Target, prefoldin subunit 2 from a fungus (possibly one domain of it): MSQNDIVKEFNAYKQELQGLASKAGELEMEIEEHKLVIDTIKPMEPERTCFRLINGVLVERTVKEVLPALEANLEGISKIISVIMEQYKKKETEFIEFQKKNKIRDGQINQS
Starting design, a nanobody of 112 residues: EVQLVESGGGLVQAGGSLRLSCVASGIGYSIDFMAWYRQPPGNERDWVATIDGDLKAYADSVKGRFTVSRDNAKNTLYLQMNSLEPEDTATYYCWDLRAGIWGQGTLVTVSS

The two are predicted to dock like this:
Amino acid sequence: MSQNDIVKEFNAYKQELQGLASKAGELEMEIEEHKLVIDTIKPMEPERTCFRLINGVLVERTVKEVLPALEANLEGISKIISVIMEQYKKKETEFIEFQKKNKIRDGQINQS
Amino acid sequence: EVQLVESGGGLVQAGGSLRLSCVASGIGYSIDFMAWYRQPPGNERDWVATIDGDLKAYADSVKGRFTVSRDNAKNTLYLQMNSLEPEDTATYYCWDLRAGIWGQGTLVTVSS
């Protein structure tokens, strides 16, 4: 493997790990938004109207329709985050082995 | 206006397979962040699977037996259900997490 090939692969590992971490962060923010809405509407009357802006469309719902959906969404999103964390750990292990194979120490490849 | 229409349900014996479809329609609509839920008779809706781009997550009870997928050209979400058990009996719904809408449901009955 040439020196240029090693640098390319090192950067590819870093970019993939950063992408996975960024996606997990986005989903964590969605979880917090769902929790905030749930906490806001949970004490409201079940038949009370809730308006949501979804893909530029204003959608009319009731609390009793929205609340179970948001709770179910939290479960699904949390499971996607778990999948991301598994992929991150696997890729991180591969990256560590790549660095050992090519005798790379932390900070030896300086890329922007 | 966005609509989701499930199909492919029916009666099947334990150990059998079914593939459910969820067709999405609407101007400029595309499926990307989608889920399958199921509602057993007399019970609440339970999360089954979520797909977000290439990321897929499954409930523990269906992991290894069910596969979620999509065909962007047909704007269709699929749920491949293998090794079906009587406890899989339910009305299955697709859910668009961004649009916040449910389909009408398709009934799956698994006999022993």

Prefoldin is a chaperone that helps deliver unfolded proteins to the chaperonin. The site on this subunit is mostly helical. One helix offers K23, L27 and E30, and another runs from A69 past N73, E75, G76, I77, K79 and I80 to I84. Close by lie R52, I54, N55 and R61, in strands and a loop. It is a mixed surface, with oily side chains set among charged ones.

In the starting design, F33 in CDR1 rests against the target's I77. In CDR2, T50 meets G76 and I80, D52 forms a salt bridge with K23, L55 covers K23, I80 and I84, and A57 sits on K79. In CDR3, W95 contacts A69 and N73, with a hydrogen bond to N73, and L97 also leans on N73. From the framework, W47 reaches E75 and K79, while Y37 hydrogen-bonds to the backbone of A72.

Every structure here is predicted, and every binding verdict is computed from those predicted interfaces; nothing was measured. Binder residues are numbered sequentially along the chain. Each mutant is compared with the reference, meaning the best design so far, which at first is the starting design.

What happens when CDR2 and CDR3 change together, with D52T + R98Y?
Result: the calculation neither favors nor disfavors this mutant, so the reference stays. D52 had paired with the target's K23 and touched I80; T52 only grazes I80. R98 had no lasting contact, while Y98 brushes R52 and I54. Threonine has no charge to offer K23, and the faint new tyrosine contacts may offset that loss.

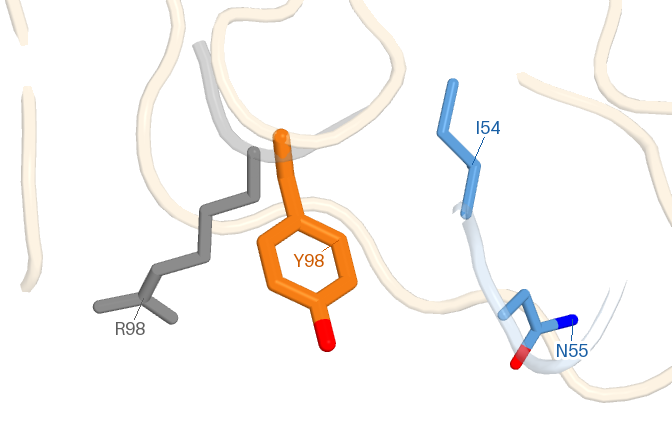
R98Y, with the old side chain in gray, the new one in orange and the target's I54 and N55 in blue. These views use one predicted model apiece and draw its polar contacts as dashes; the description keeps to bonds found in a majority of the models.

How does the reference respond to S30K in CDR1 plus I101V in CDR3?
Result: this mutant is predicted to improve binding, and it becomes the new reference. The mutated residues don't show why: position 30 has no lasting contact before or after, and V101 gives up the light touch I101 had on R61. The visible gain is at F33, which now reaches I80 as well as I77. The two mutations can't be credited separately.

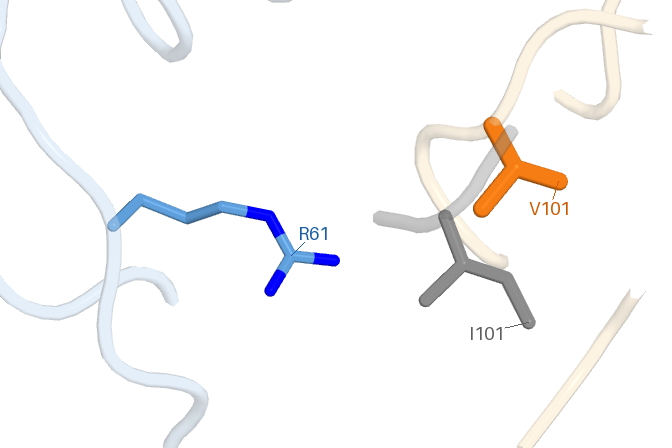
I101V, drawn with the target's R61.

What if the acid at position 52 in CDR2 becomes oily, with D52L?
Result: D52L is favored by the calculation and is carried forward as the reference. The salt bridge between D52 and K23 disappears, but L52 keeps the contact with I80 and adds L27. Leucine probably suits these two oily target residues better than a charged side chain does.

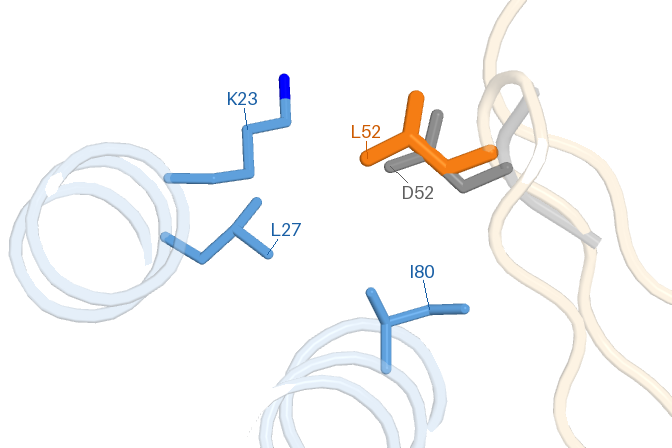
D52L, drawn with the target's K23, L27 and I80.

Next come I27E at the start of CDR1 and V101T in CDR3. Does the pair matter?
Result: predicted affinity is about level, and the reference is unchanged. Neither I27 nor V101 had a lasting contact with the target. E27 grazes N55, and T101 touches nothing consistently. With so little changed at the interface, a level result is unsurprising.

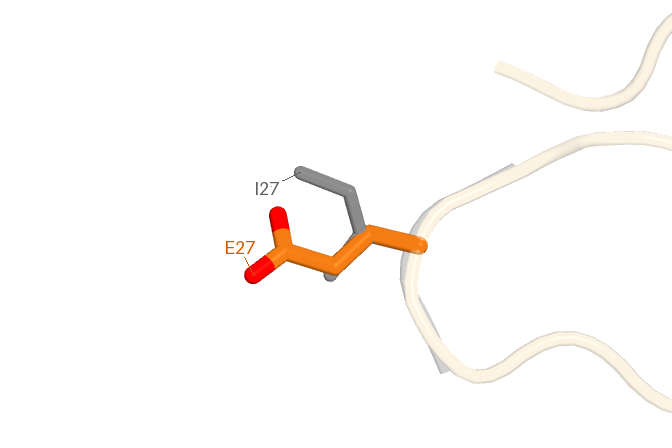
I27E, where no target residue is close enough to be drawn.

What does F33P do in CDR1?
Result: F33P is strongly disfavored by the calculation, so the reference holds. F33 lies against I77 and I80 on the target, whereas P33 can't be placed with confidence. Proline lacks the broad aromatic ring that covers those oily residues, which is a likely reason for the loss.

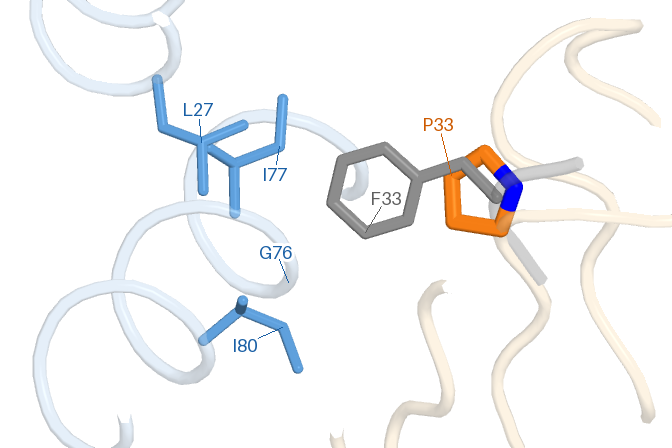
F33P, drawn with the target's L27, G76, I77 and I80.

Can position 52 be polar without being charged, as in L52N?
Result: L52N is predicted to bind about as well as the reference, which is kept. L52 had covered L27 and I80; N52 hydrogen-bonds to K23 instead. Nearby, Y37 gains contact with E75 and L55 with K23. The new polar contact seems to make up for the oily ones.

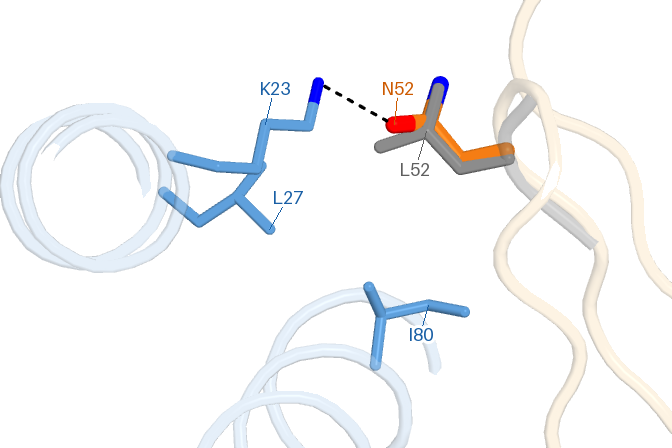
L52N, drawn with the target's K23, L27 and I80.

Position 50, also in CDR2, faces the target's G76 and I80. What does T50E do there?
Result: T50E is a much poorer predicted binder, and the reference remains. T50 fits against G76 and I80, but the model can't settle E50 in place. Glutamate is larger and charged, a poor match for a glycine and an isoleucine, and E75 next door may add repulsion.

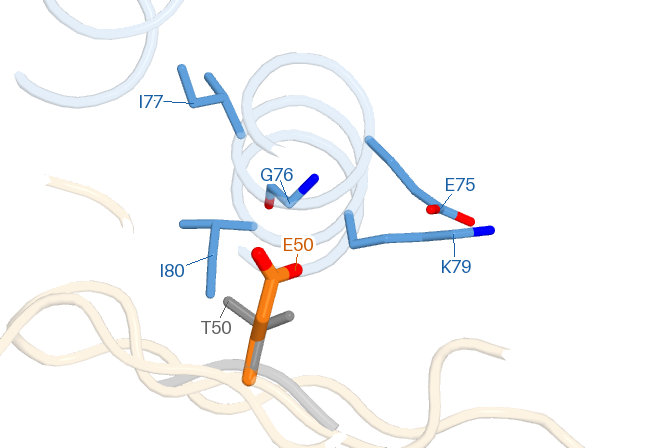
T50E laid onto the earlier design's pose, drawn with the target's E75, G76, I77, K79 and I80.

How does CDR1 take two acids side by side, G28D + Y29D?
Result: the pair is predicted to impair binding, and the reference stands. G28 and D28 both lack lasting contacts. Y29 had rested against N55, which D29 only grazes. Elsewhere, F33 loses I80 and R98 loses its salt bridge with E30. Aspartate is smaller than tyrosine and has no ring to cover N55, though the mutant doesn't separate the two mutations.

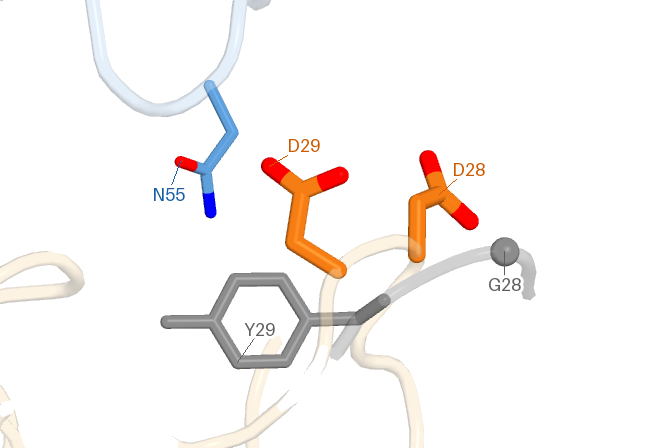
Y29D and G28D, drawn with the target's N55.

What follows from A99V + V101P in CDR3?
Result: predicted affinity is far lower, so this mutant is set aside. V99 actually gains ground, contacting I54 and N55 where A99 had a faint touch on I54. Position 101 stays clear of the target. The losses are elsewhere: Y37's hydrogen bond to E75, T50's contact with G76 and L52's with I80. Proline's rigidity may have disturbed the loop, but the shares of the two mutations are unknown.

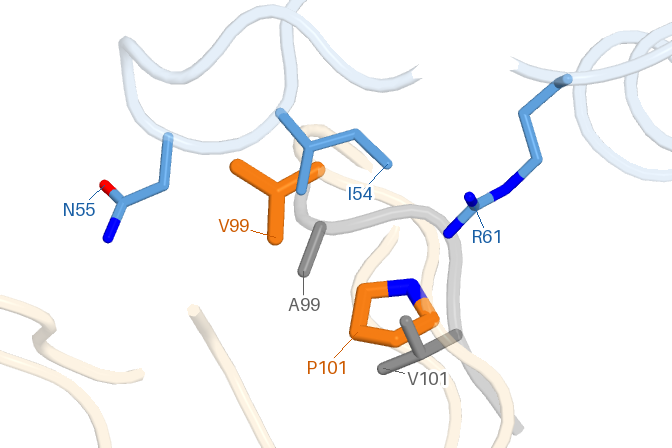
A99V and V101P, drawn with the target's I54, N55 and R61.

What about one change in CDR1 and one in CDR3, Y29R + L97I?
Result: this mutant is a much poorer predicted binder, and the reference is retained. Y29 had covered N55. L97 had rested on N73 and G76, with its backbone hydrogen-bonded to N73. Neither R29 nor I97 is placed confidently. Arginine lacks tyrosine's ring and isoleucine has a different shape from leucine; either could matter.

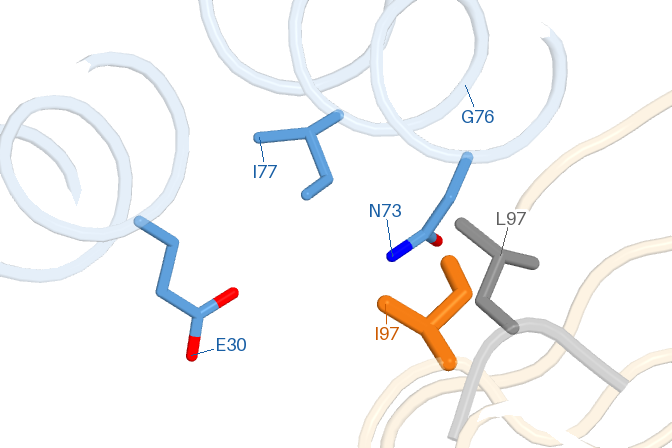
L97I, drawn with the target's E30, N73, G76 and I77.

K56 sits at the edge of the site in CDR2. What does K56L change?
Result: K56L is strongly disfavored by the calculation, and the reference doesn't move. K56 made only light contact with I80 and V83, and L56 has no reliable position in the model. Such slight contacts don't explain so large a predicted loss.

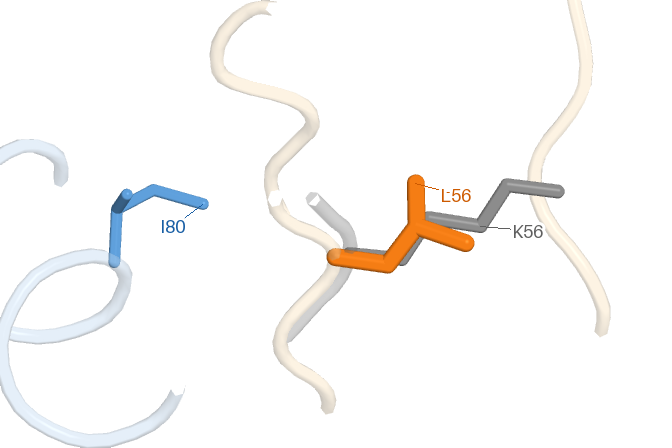
K56L laid onto the earlier design's pose, drawn with the target's I80.

What if CDR2 takes L52D + A57I?
Result: the pair is predicted to impair binding severely, so the reference is kept. L52 had met L27 and I80, and A57 had sat on K79; neither replacement is placed with confidence. Aspartate at 52 was part of the starting design, so the bulkier isoleucine at 57 may contribute much of the loss, but this mutant can't prove it.

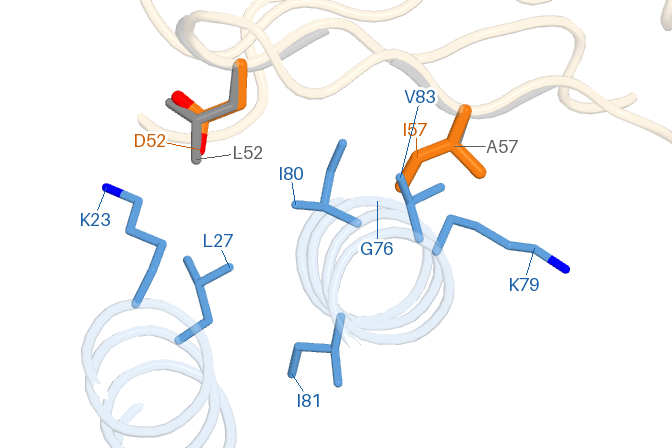
L52D and A57I laid onto the earlier design's pose, drawn with the target's K23, L27, G76, K79, I80, I81 and V83.

How does Y29K behave on its own?
Result: Y29K is a poorer predicted binder, and the reference carries on. Y29 lies against the target's N55, while K29 makes no lasting contact. Lysine has no aromatic face to cover N55, which fits the loss.

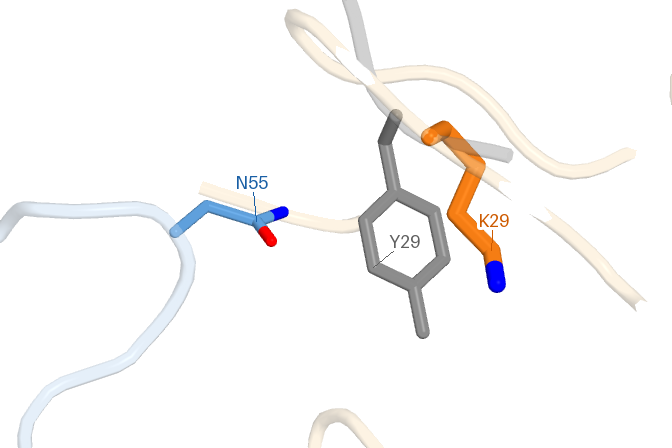
Y29K, drawn with the target's N55.

Can F33 take a hydroxyl while A99 grows, in F33Y + A99L?
Result: predicted affinity is much lower, and the reference stays in place. F33 had covered I77 and I80, and A99 had touched I54 lightly; neither new side chain is placed confidently. Tyrosine brings a polar group to an oily spot, and leucine is bulkier than alanine. Either could be at fault.

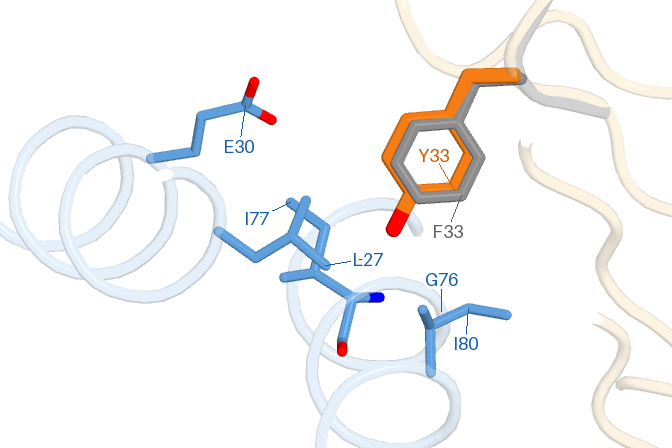
F33Y, drawn with the target's L27, E30, G76, I77 and I80.

What does a smaller residue do at position 50, in G28N + T50S?
Result: this mutant is strongly disfavored by the calculation, leaving the reference as it was. Position 28 stays out of contact. S50 keeps I80 but loses G76, while W47 loses E75 and L52 loses I80. Serine lacks threonine's methyl group, which may leave the fit looser, though G28N can't be cleared.

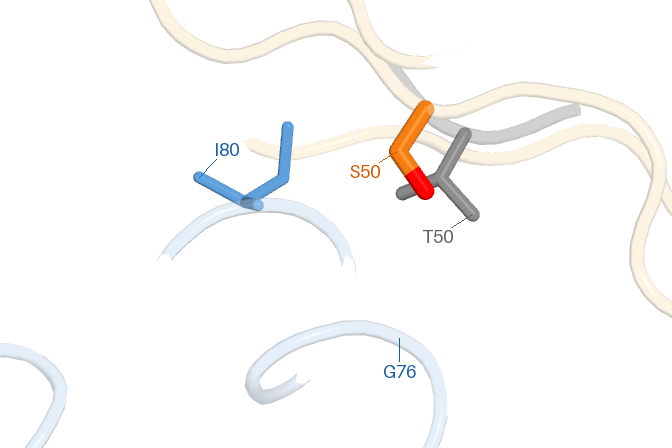
T50S, drawn with the target's G76 and I80.

What does L97T do in CDR3?
Result: L97T is predicted to impair binding badly, so the reference is kept. T97 still touches N73, but the contact with G76 and the backbone hydrogen bond to N73 are gone. Y37 also loses its bond to E75, and T50 its contact with G76. Threonine is smaller and more polar than leucine, so it probably fills this spot less well.

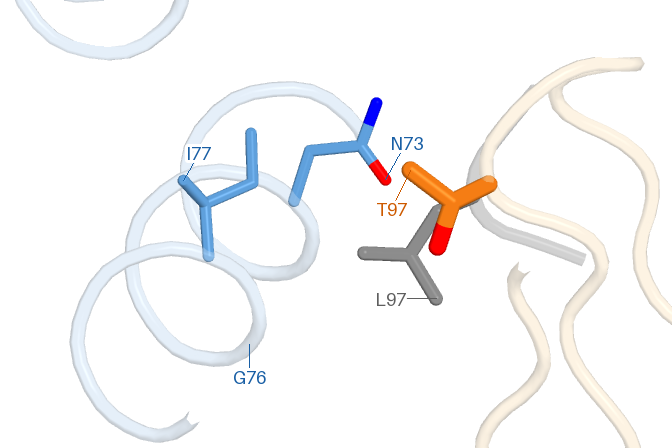
L97T, drawn with the target's N73, G76 and I77.

And L97I, without any other mutation?
Result: L97I alone is a much poorer predicted binder, and the reference persists. The leucine's contacts with N73 and G76 have no confident replacement. Isoleucine matches leucine in size and oiliness, so shape is the likely problem. L97I is thus enough for a large predicted loss, though Y29R's share in the earlier pair stays open.

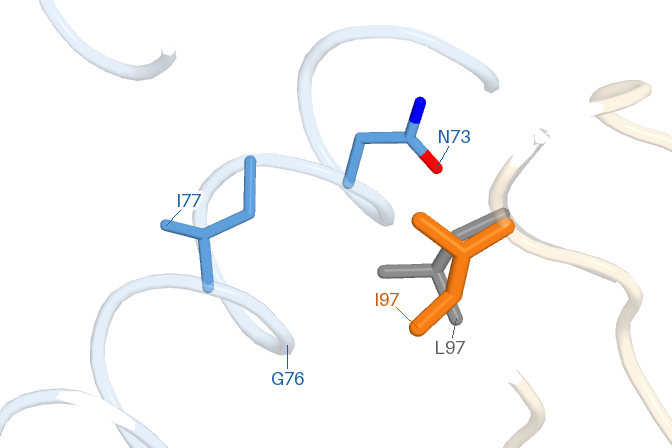
L97I laid onto the earlier design's pose, drawn with the target's N73, G76 and I77.

What does G100E add to CDR3?
Result: G100E is strongly favored by the calculation and becomes the reference. G100 had no lasting contact; E100 forms a salt bridge with the target's R52. Opposite charges now meet where the binder had offered no side chain, a plausible source of the large predicted gain.

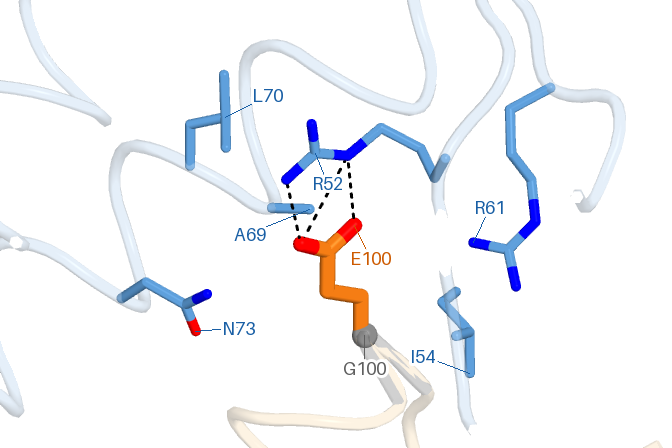
G100E, drawn with the target's R52, I54, R61, A69, L70 and N73.

Finally, how does the new reference take L97M + A99S?
Result: predicted affinity is lower, and the reference is unchanged. M97 keeps the contacts with N73 and G76 and the backbone hydrogen bond, and S99 still brushes I54 and R61. The losses lie elsewhere: F33 no longer reaches I80, and R98 drops its salt bridge with E30. The mutated positions' own contacts don't explain the result.

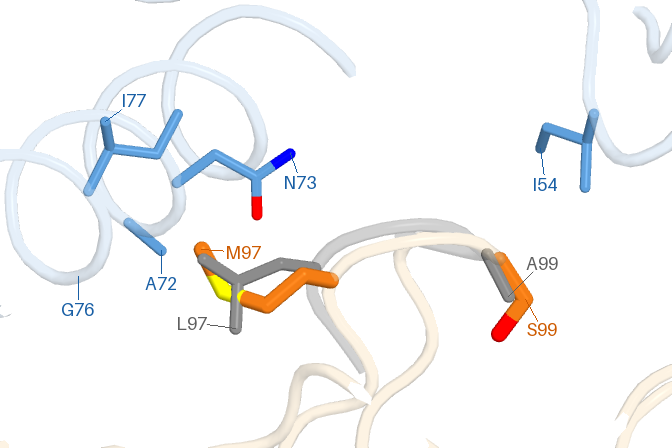
L97M and A99S, drawn with the target's I54, A72, N73, G76 and I77.

The best design overall is therefore the starting nanobody with S30K + D52L + G100E + I101V, a far better predicted binder than the start.
Final design: EVQLVESGGGLVQAGGSLRLSCVASGIGYKIDFMAWYRQPPGNERDWVATILGDLKAYADSVKGRFTVSRDNAKNTLYLQMNSLEPEDTATYYCWDLRAEVWGQGTLVTVSS

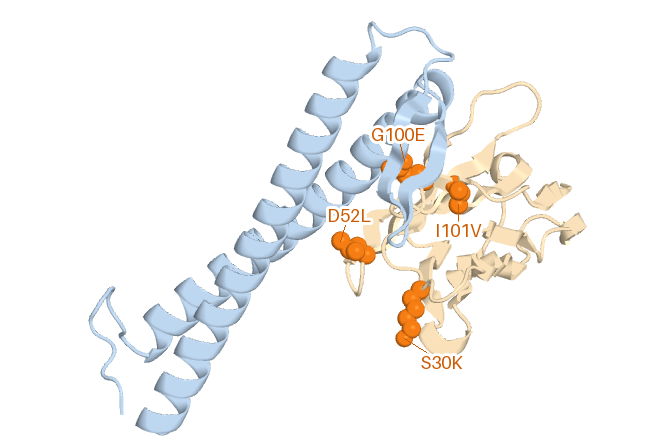
The whole final complex, with the target in pale blue, the binder in pale orange and the side chains that differ from the start as orange spheres.

What does this target want from a binder? The predictions favor an oily, closely fitted center with charges matched at the edge. At 33, they favor phenylalanine over I77 and I80: proline does far worse, and so does tyrosine, though only tested alongside A99L. At 97, leucine suits N73 and G76. Isoleucine and threonine each cost a great deal alone, and methionine came out lower beside A99S. At 50, threonine fits G76 and I80; glutamate is strongly disfavored, and serine failed only in company with G28N.

Position 52 is more forgiving. Leucine against L27 and I80 is predicted to beat aspartate, yet asparagine, bonded to K23, does about as well. At 29, an aromatic ring over N55 looks useful, since lysine alone lowers the prediction. K56 is worth keeping even though its contacts don't say why, and a small residue at 57 is the cautious choice.

Charge pays where it finds a partner. E100 opposite R52 gives a large predicted gain, whereas D52's salt bridge with K23 was given up for a better prediction. R98 can pair with E30, but its value was never isolated. W47, Y37, L55 and W95 also hold the modelled interface, through E75, K79, I80, I84, A69, A72 and N73, and were never mutated, so their importance is inferred from contacts alone.

The things to avoid are an acid at 50, proline at 33, and reshaping 97. Changes at 99 deserve caution too, since all three came in mutants that fell, though never alone.